Antibody substitutions against the SH3b domain of Listeria grayi p60

The target was the SH3b domain of the probable endopeptidase p60 from Listeria grayi: KVEKSVSATWLNVRHAPDANEKILTSLKGRTVVKVESSEANGWNKISFDNGKTGYVNGKYLSDAK

The starting binder was an antibody Fv: VH: EVQLVESGGGLVQPGGSLRLSCAASGFTFSDYVMNWVRQAPGKGLEWVSWINLDGSSTYYADSVKGRFTISRDNAKNSLSLQMNSLRDEDTAVYYCARAMDYGGVPAGFVWGQGTTVTVSS VL: DIQMTQSPSSVSASVGDRVTITCRASQGIDDYLAWYQQKPGKAPKFLIYAADKLQSGVPSRFSGSGSGTDFTLTISSLQPEDFATYYCLQLGSDPLTFGGGTKVEIK

Computed backbone of the complex, before any changes:
Amino acid sequence: KVEKSVSATWLNVRHAPDANEKILTSLKGRTVVKVESSEANGWNKISFDNGKTGYVNGKYLSDAK
Amino acid sequence: EVQLVESGGGLVQPGGSLRLSCAASGFTFSDYVMNWVRQAPGKGLEWVSWINLDGSSTYYADSVKGRFTISRDNAKNSLSLQMNSLRDEDTAVYYCARAMDYGGVPAGFVWGQGTTVTVSS
Amino acid sequence: DIQMTQSPSSVSASVGDRVTITCRASQGIDDYLAWYQQKPGKAPKFLIYAADKLQSGVPSRFSGSGSGTDFTLTISSLQPEDFATYYCLQLGSDPLTFGGGTKVEIK
């Protein structure tokens, strides 16, 4: 269970770990998320907003600390 | 073809209000972060506000915070900017802008033609 | 807020010249930078994203470089249609901020 934050002004969250997949929402910069798992392609499954989940490119997450 | 058409601009006195609208077509509106950007006469570009896909997150430039409200109606493919307590310095062309995505993060904007707001007594 | 210092504010150049425009961010923004071209009375036209990636339909004489705080737009051989004002935009931190613009004028 690792907390990270969004490193750009916003970050699109997708339903599957690929940039071509449907966008569920956009999180604004510095939003803290929990990383649930990491894919071999660098995408992370995250949880946010009290139990919602989705995928982001882990390149655009930075350490929350 | 992506189209963004702004409307609702006009002449208003200081302290007044206007509501700008932007009609979107040629893309799935609900998939995009939307923005307002303005340009005062003879001046550079100034970002005003953005709103996320479902409207649950917004952000505003300090110059308009508390006076302007960005909103969207995804069923109508419409972006709005409610502008209250208008000041002379709000005089500008206001552009509706669709965020462009690169790898999940913002890359830039596709712009509408703009609508002109003039605040003068 | 991140301030974007764009220079020069204007440049006079001839067709065929190489033109270089710079933007400097007051804080690191990785490669979250875009470049726009704007002609009088028109909306800005998107040129470069992610600091160095050319938008579709933009002539190859345009190129971008840089990361972190120092960014450059280069026009390798200026054409008559390139006389315009150019802006950078940072998208690394809210509020989004533009550079002050660089007007490229015919000499």

Binder residues carry H: or L: for the heavy or light chain, target residues have no prefix, and numbering is sequential along each chain. All structures and outcomes came from computation, and none was measured.

The site consisted of strand residues, including W10, N12, R14, T25, S26 and K28, and the loop residues A8, T9, I23 and Y60. At the start, H:V33, H:W50, H:A99, H:P106 and L:L96 surrounded W10. H:D101 paired with R14, CDR-H2 lay against I23, T25 and K28, and CDR-L3 met T9.

The first design, H:N52S, left the modelled interaction about the same. The asparagine in CDR-H2 had only grazed T25 and S26, and the serine variant could not be placed reliably enough to compare contacts. The starting sequence remained the working design.

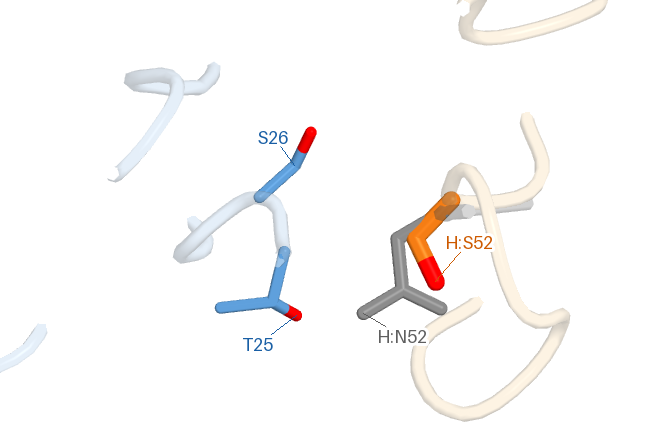
H:N52S is shown near T25 and S26, with the old side chain gray, the new one orange and target residues blue. Here and below, any dashes link polar atoms that lie close in one sampled model; a bond that most other predictions lack is treated as absent in the text.

Together, H:V33Q and H:P106W were computed to be slightly favorable and were carried forward. In CDR-H1, the glutamine made less contact with W10 than valine had, while the tryptophan in CDR-H3 reached N12 as well as W10. Backbone hydrogen bonds to N57 and T9 appeared elsewhere. Neither substitution could be credited alone.

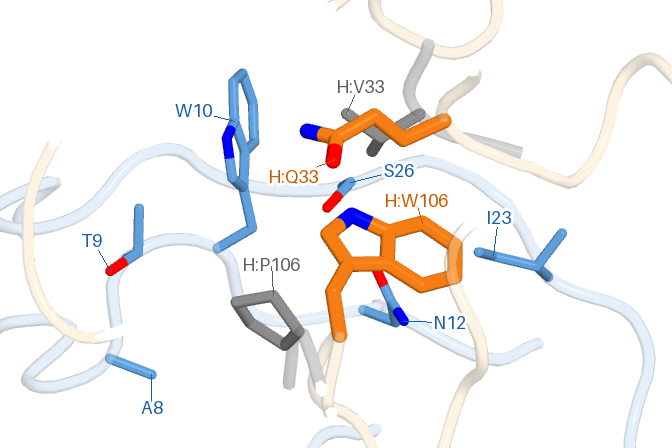
H:V33Q and H:P106W are shown with target residues including W10, N12 and S26.

The reversion H:W106P was slightly superior by the score and became the working design. The pose shifted, setting the proline against A8, W10, L11 and Y60 and bringing H:Q33 and H:N52 to S26. Only H:V33Q now separated this sequence from the start, so the glutamine appeared useful and the tryptophan's bulk unnecessary.

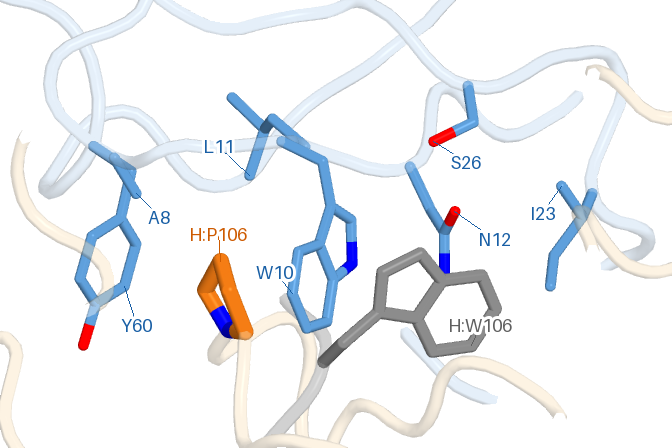
H:W106P is shown with target residues including A8, W10, L11 and Y60.

H:W50S was computed to be neutral and was not kept. The CDR-H2 tryptophan had rested on S26 and K28, whereas serine made no lasting contact. H:Q33 gained packing against W10 and a hydrogen bond to S26, which may have offset the loss of the ring.

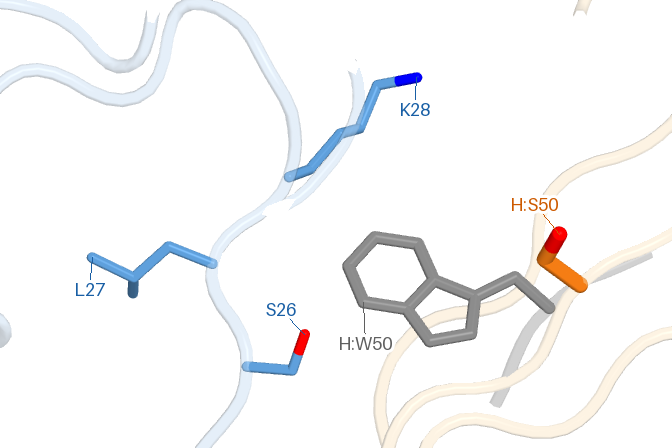
H:W50S is shown beside S26, L27 and K28.

With H:S57D, H:G104D and L:D94L, the modelled interaction got stronger, and all three entered the working design. The pose moved again. H:D57 formed a salt bridge with K28 where serine had made no steady contact, taking over from L:D94, whose leucine replacement lay against T9. In CDR-H3, H:G104 had only skimmed the surface, but aspartate hydrogen-bonded to N12 through both backbone and side chain and replaced H:D101 as the partner of R14. Both basic residues thus had new acidic partners, although this design could not apportion the gain.

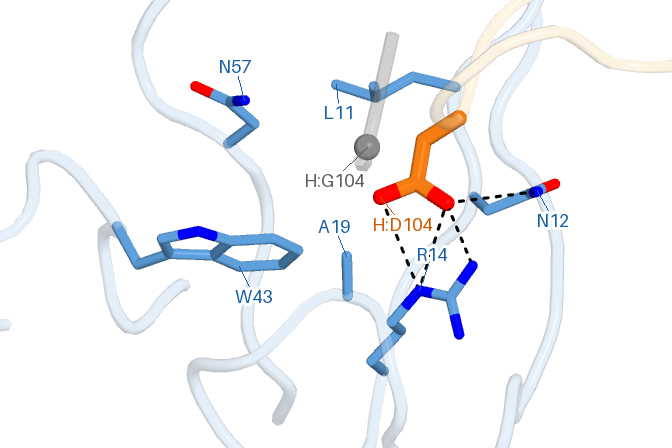
H:G104D is shown with target residues including N12, R14 and W43.

H:Q33T was predicted to destabilize the complex and was dropped. Glutamine had packed against W10 and hydrogen-bonded to S26, while threonine scarcely reached either. Threonine is also polar, but was probably too short to span the gap.

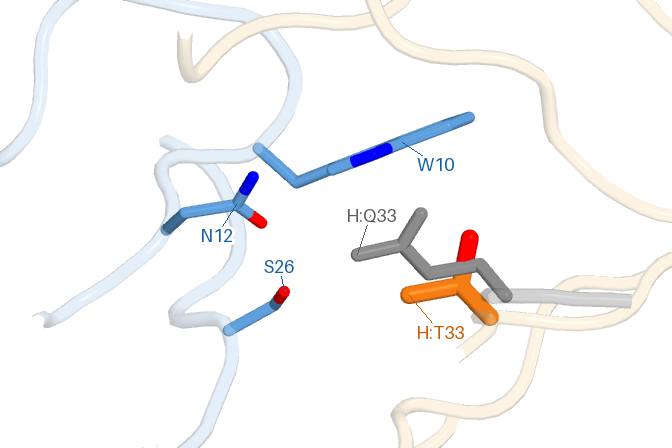
H:Q33T is shown with W10, N12 and S26.

The combination of H:P106S, L:L91G and L:L94P was far inferior by the score and was discarded. All three original residues had contacted T9, L:L91 through its backbone, and H:P106 had also touched W10. Moving prolines and introducing glycine may have reshaped both CDR3 loops, but there was no dependable model of the complex to show it.

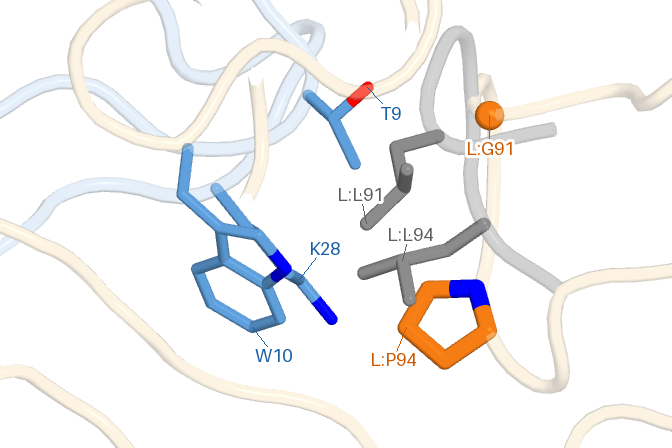
L:L91G and L:L94P are shown near T9, W10 and K28.

H:D54Q, H:D104Q and H:P106Y together were computed to be highly unfavorable, so the working design stood. H:D54 had hydrogen-bonded to T25, H:D104 had held N12 and R14, and H:P106 had sat against T9 and W10. Losing the charge opposite R14 was one plausible cost, but the new arrangement was uncertain and the three effects were inseparable.

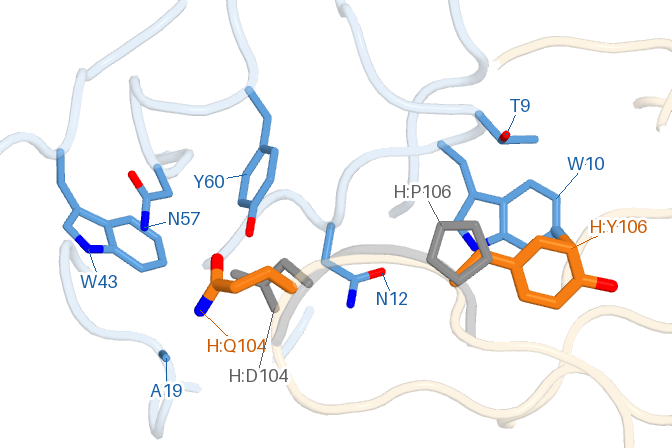
H:D104Q and H:P106Y are shown with target residues including T9, W10, N12 and Y60.

H:L53P was predicted to stabilize the complex and was adopted. Leucine had contacted T25, whereas proline covered both T25 and S26, and the neighboring H:D54 also settled against T25. Because proline restricts the backbone, it may have held CDR-H2 in a shape that suited this strand.

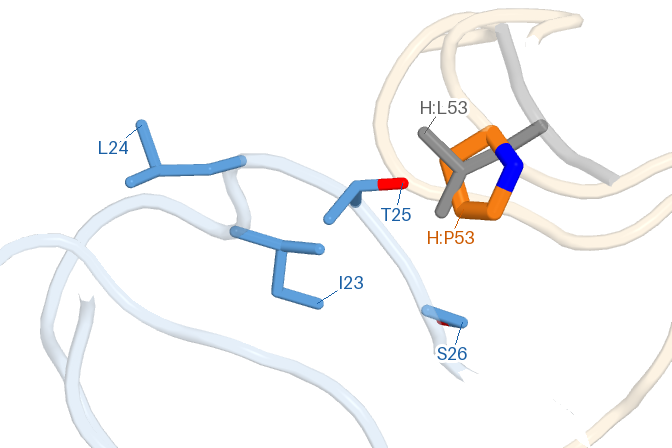
H:L53P is shown alongside I23, L24, T25 and S26.

When H:Q33I was paired with H:D57S, the modelled interaction got weaker, and neither was retained. Isoleucine packed against W10 and S26 but could not supply glutamine's hydrogen bonds to N12 and S26. Serine replaced the salt bridge to K28 with a hydrogen bond. Either loss could have mattered.

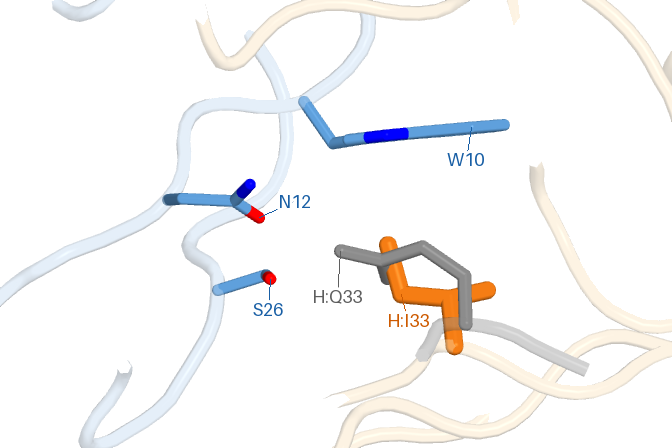
H:Q33I is shown with W10, N12 and S26.

H:D57S alone made little difference to the score, and the working design kept its aspartate. Serine only brushed K28, although the backbone of H:T58 gained a hydrogen bond to that lysine. The salt bridge therefore seemed dispensable, pointing to H:Q33I as the likelier cause of the preceding decline.

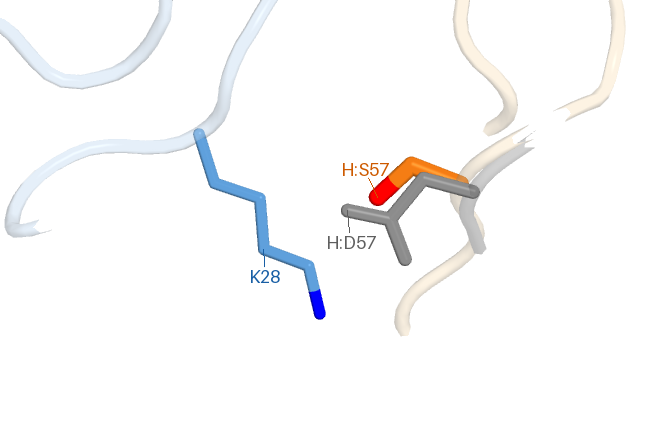
H:D57S is shown beside K28.

H:D104T was predicted to destabilize the complex greatly and was set aside. Threonine kept the backbone hydrogen bond with N12 and lay against W43 and N57, but lost the side-chain bond to N12 and the salt bridge with R14. H:Q33 also lost its bonds to N12 and S26. The new packing apparently could not replace this polar network.

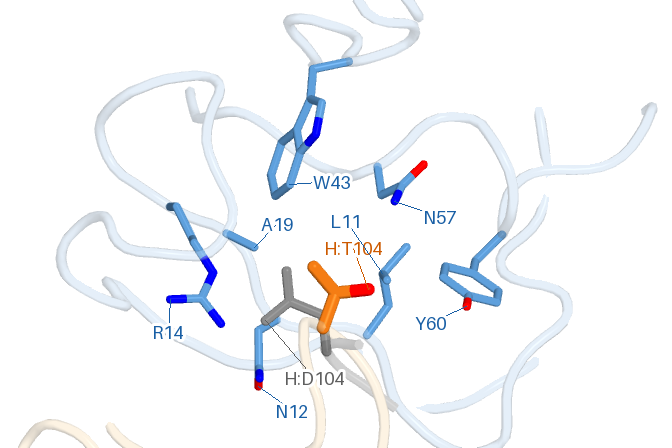
H:D104T is shown with target residues including N12, R14, W43 and N57.

With H:D101N, the modelled interaction got much stronger, giving a new working design. The CDR-H3 aspartate had hydrogen-bonded to W10 and N12, and asparagine kept only the bond to W10. Elsewhere, H:Q33 gained a hydrogen bond to W10 and H:D31 met I23. These contacts hardly explained so large a gain. Since H:D101 no longer paired with R14, a neutral amide may have avoided the cost of holding an unpaired charge near H:D104.

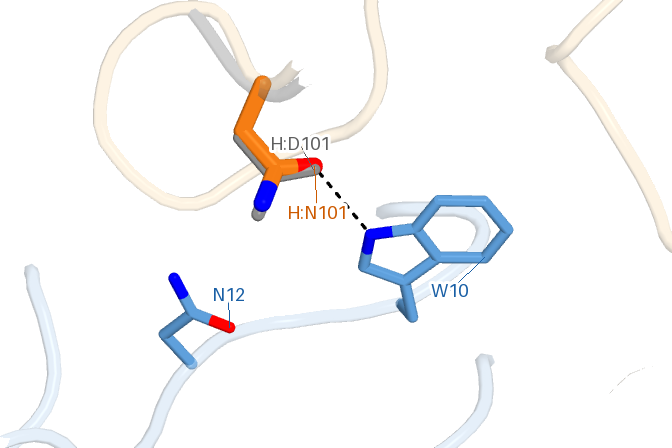
H:D101N is shown with W10 and N12.

H:D104S was far inferior by the score and was not carried forward. Serine preserved the backbone bond with N12 and touched Y60, but gave up aspartate's side-chain interactions with N12 and R14. As with threonine, a hydroxyl seemed a poor replacement for a carboxylate facing arginine.

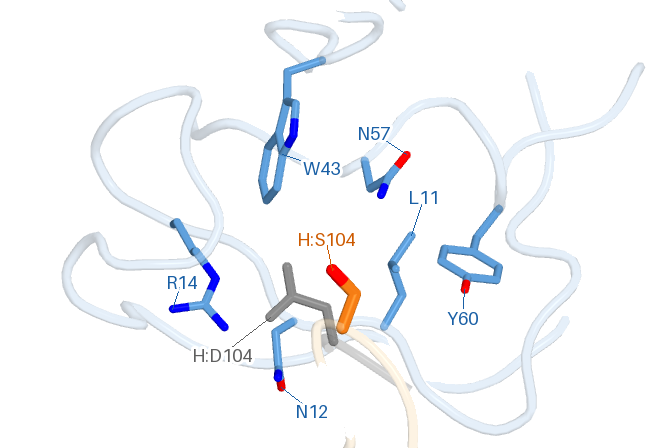
H:D104S is shown with target residues including N12, R14 and Y60.

Combining H:P106Y with L:L96M was computed to be strongly unfavorable, leaving the working design unchanged. Both original residues had lain against W10, and the variant had no trustworthy placement. Tyrosine may have crowded the site, but tryptophan had been tolerated there in an earlier pose, so size alone was a doubtful explanation, and the methionine may have contributed.

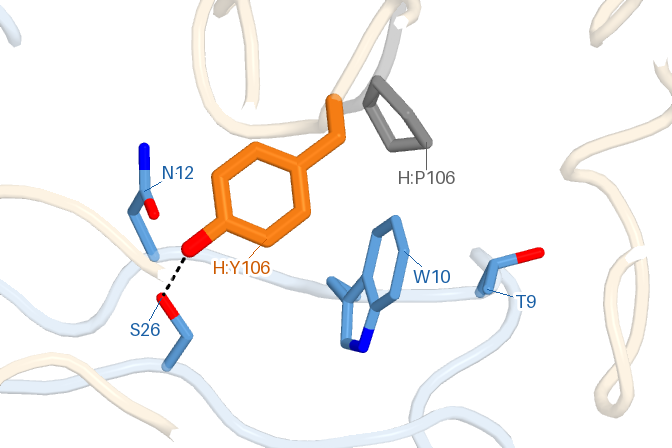
H:P106Y is shown with T9, W10, N12 and S26.

The best design overall carried H:V33Q, H:L53P, H:S57D, H:D101N, H:G104D and L:D94L. It was far superior to the start by the score, and its interface was predicted with confidence.

Its sequence was: VH: EVQLVESGGGLVQPGGSLRLSCAASGFTFSDYQMNWVRQAPGKGLEWVSWINPDGSDTYYADSVKGRFTISRDNAKNSLSLQMNSLRDEDTAVYYCARAMNYGDVPAGFVWGQGTTVTVSS VL: DIQMTQSPSSVSASVGDRVTITCRASQGIDDYLAWYQQKPGKAPKFLIYAADKLQSGVPSRFSGSGSGTDFTLTISSLQPEDFATYYCLQLGSLPLTFGGGTKVEIK

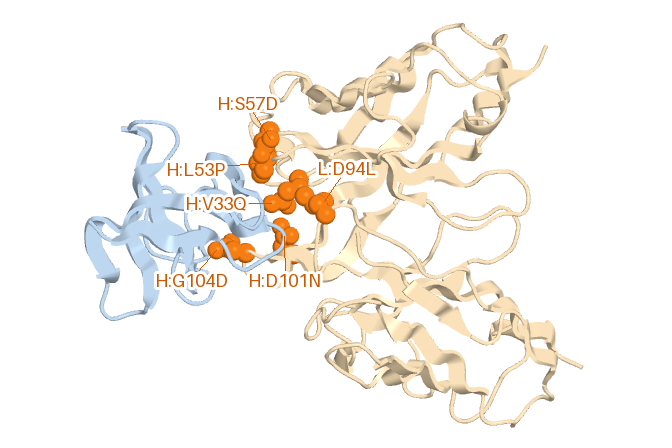
The whole final complex is shown with the target pale blue, the binder pale orange and side chains that differ from the start as orange spheres.

For this target, the predictions favored a binder that enclosed W10 and satisfied the polar residues around it. The clearest preferences were in CDR-H3: aspartate at H:104 to engage N12 and R14, and, alongside it, neutral asparagine at H:101 to hydrogen-bond to W10. They also favored a long polar glutamine at H:33, reaching W10, N12 and S26, and proline at H:53 against T25 and S26. H:P106 and L:L96 supplied nonpolar packing on W10, while the CDR-L3 backbone held T9. The acid at H:57 appeared optional, as did the ring at H:50 in the earlier pose where it was tested.

The predictions argued against small hydroxyl residues at H:104, β-branched residues at H:33, and keeping an acid at H:101 once H:104 had taken R14. Combinations that put serine or tyrosine at H:106 also fared very poorly, although that position's share of the loss was never isolated.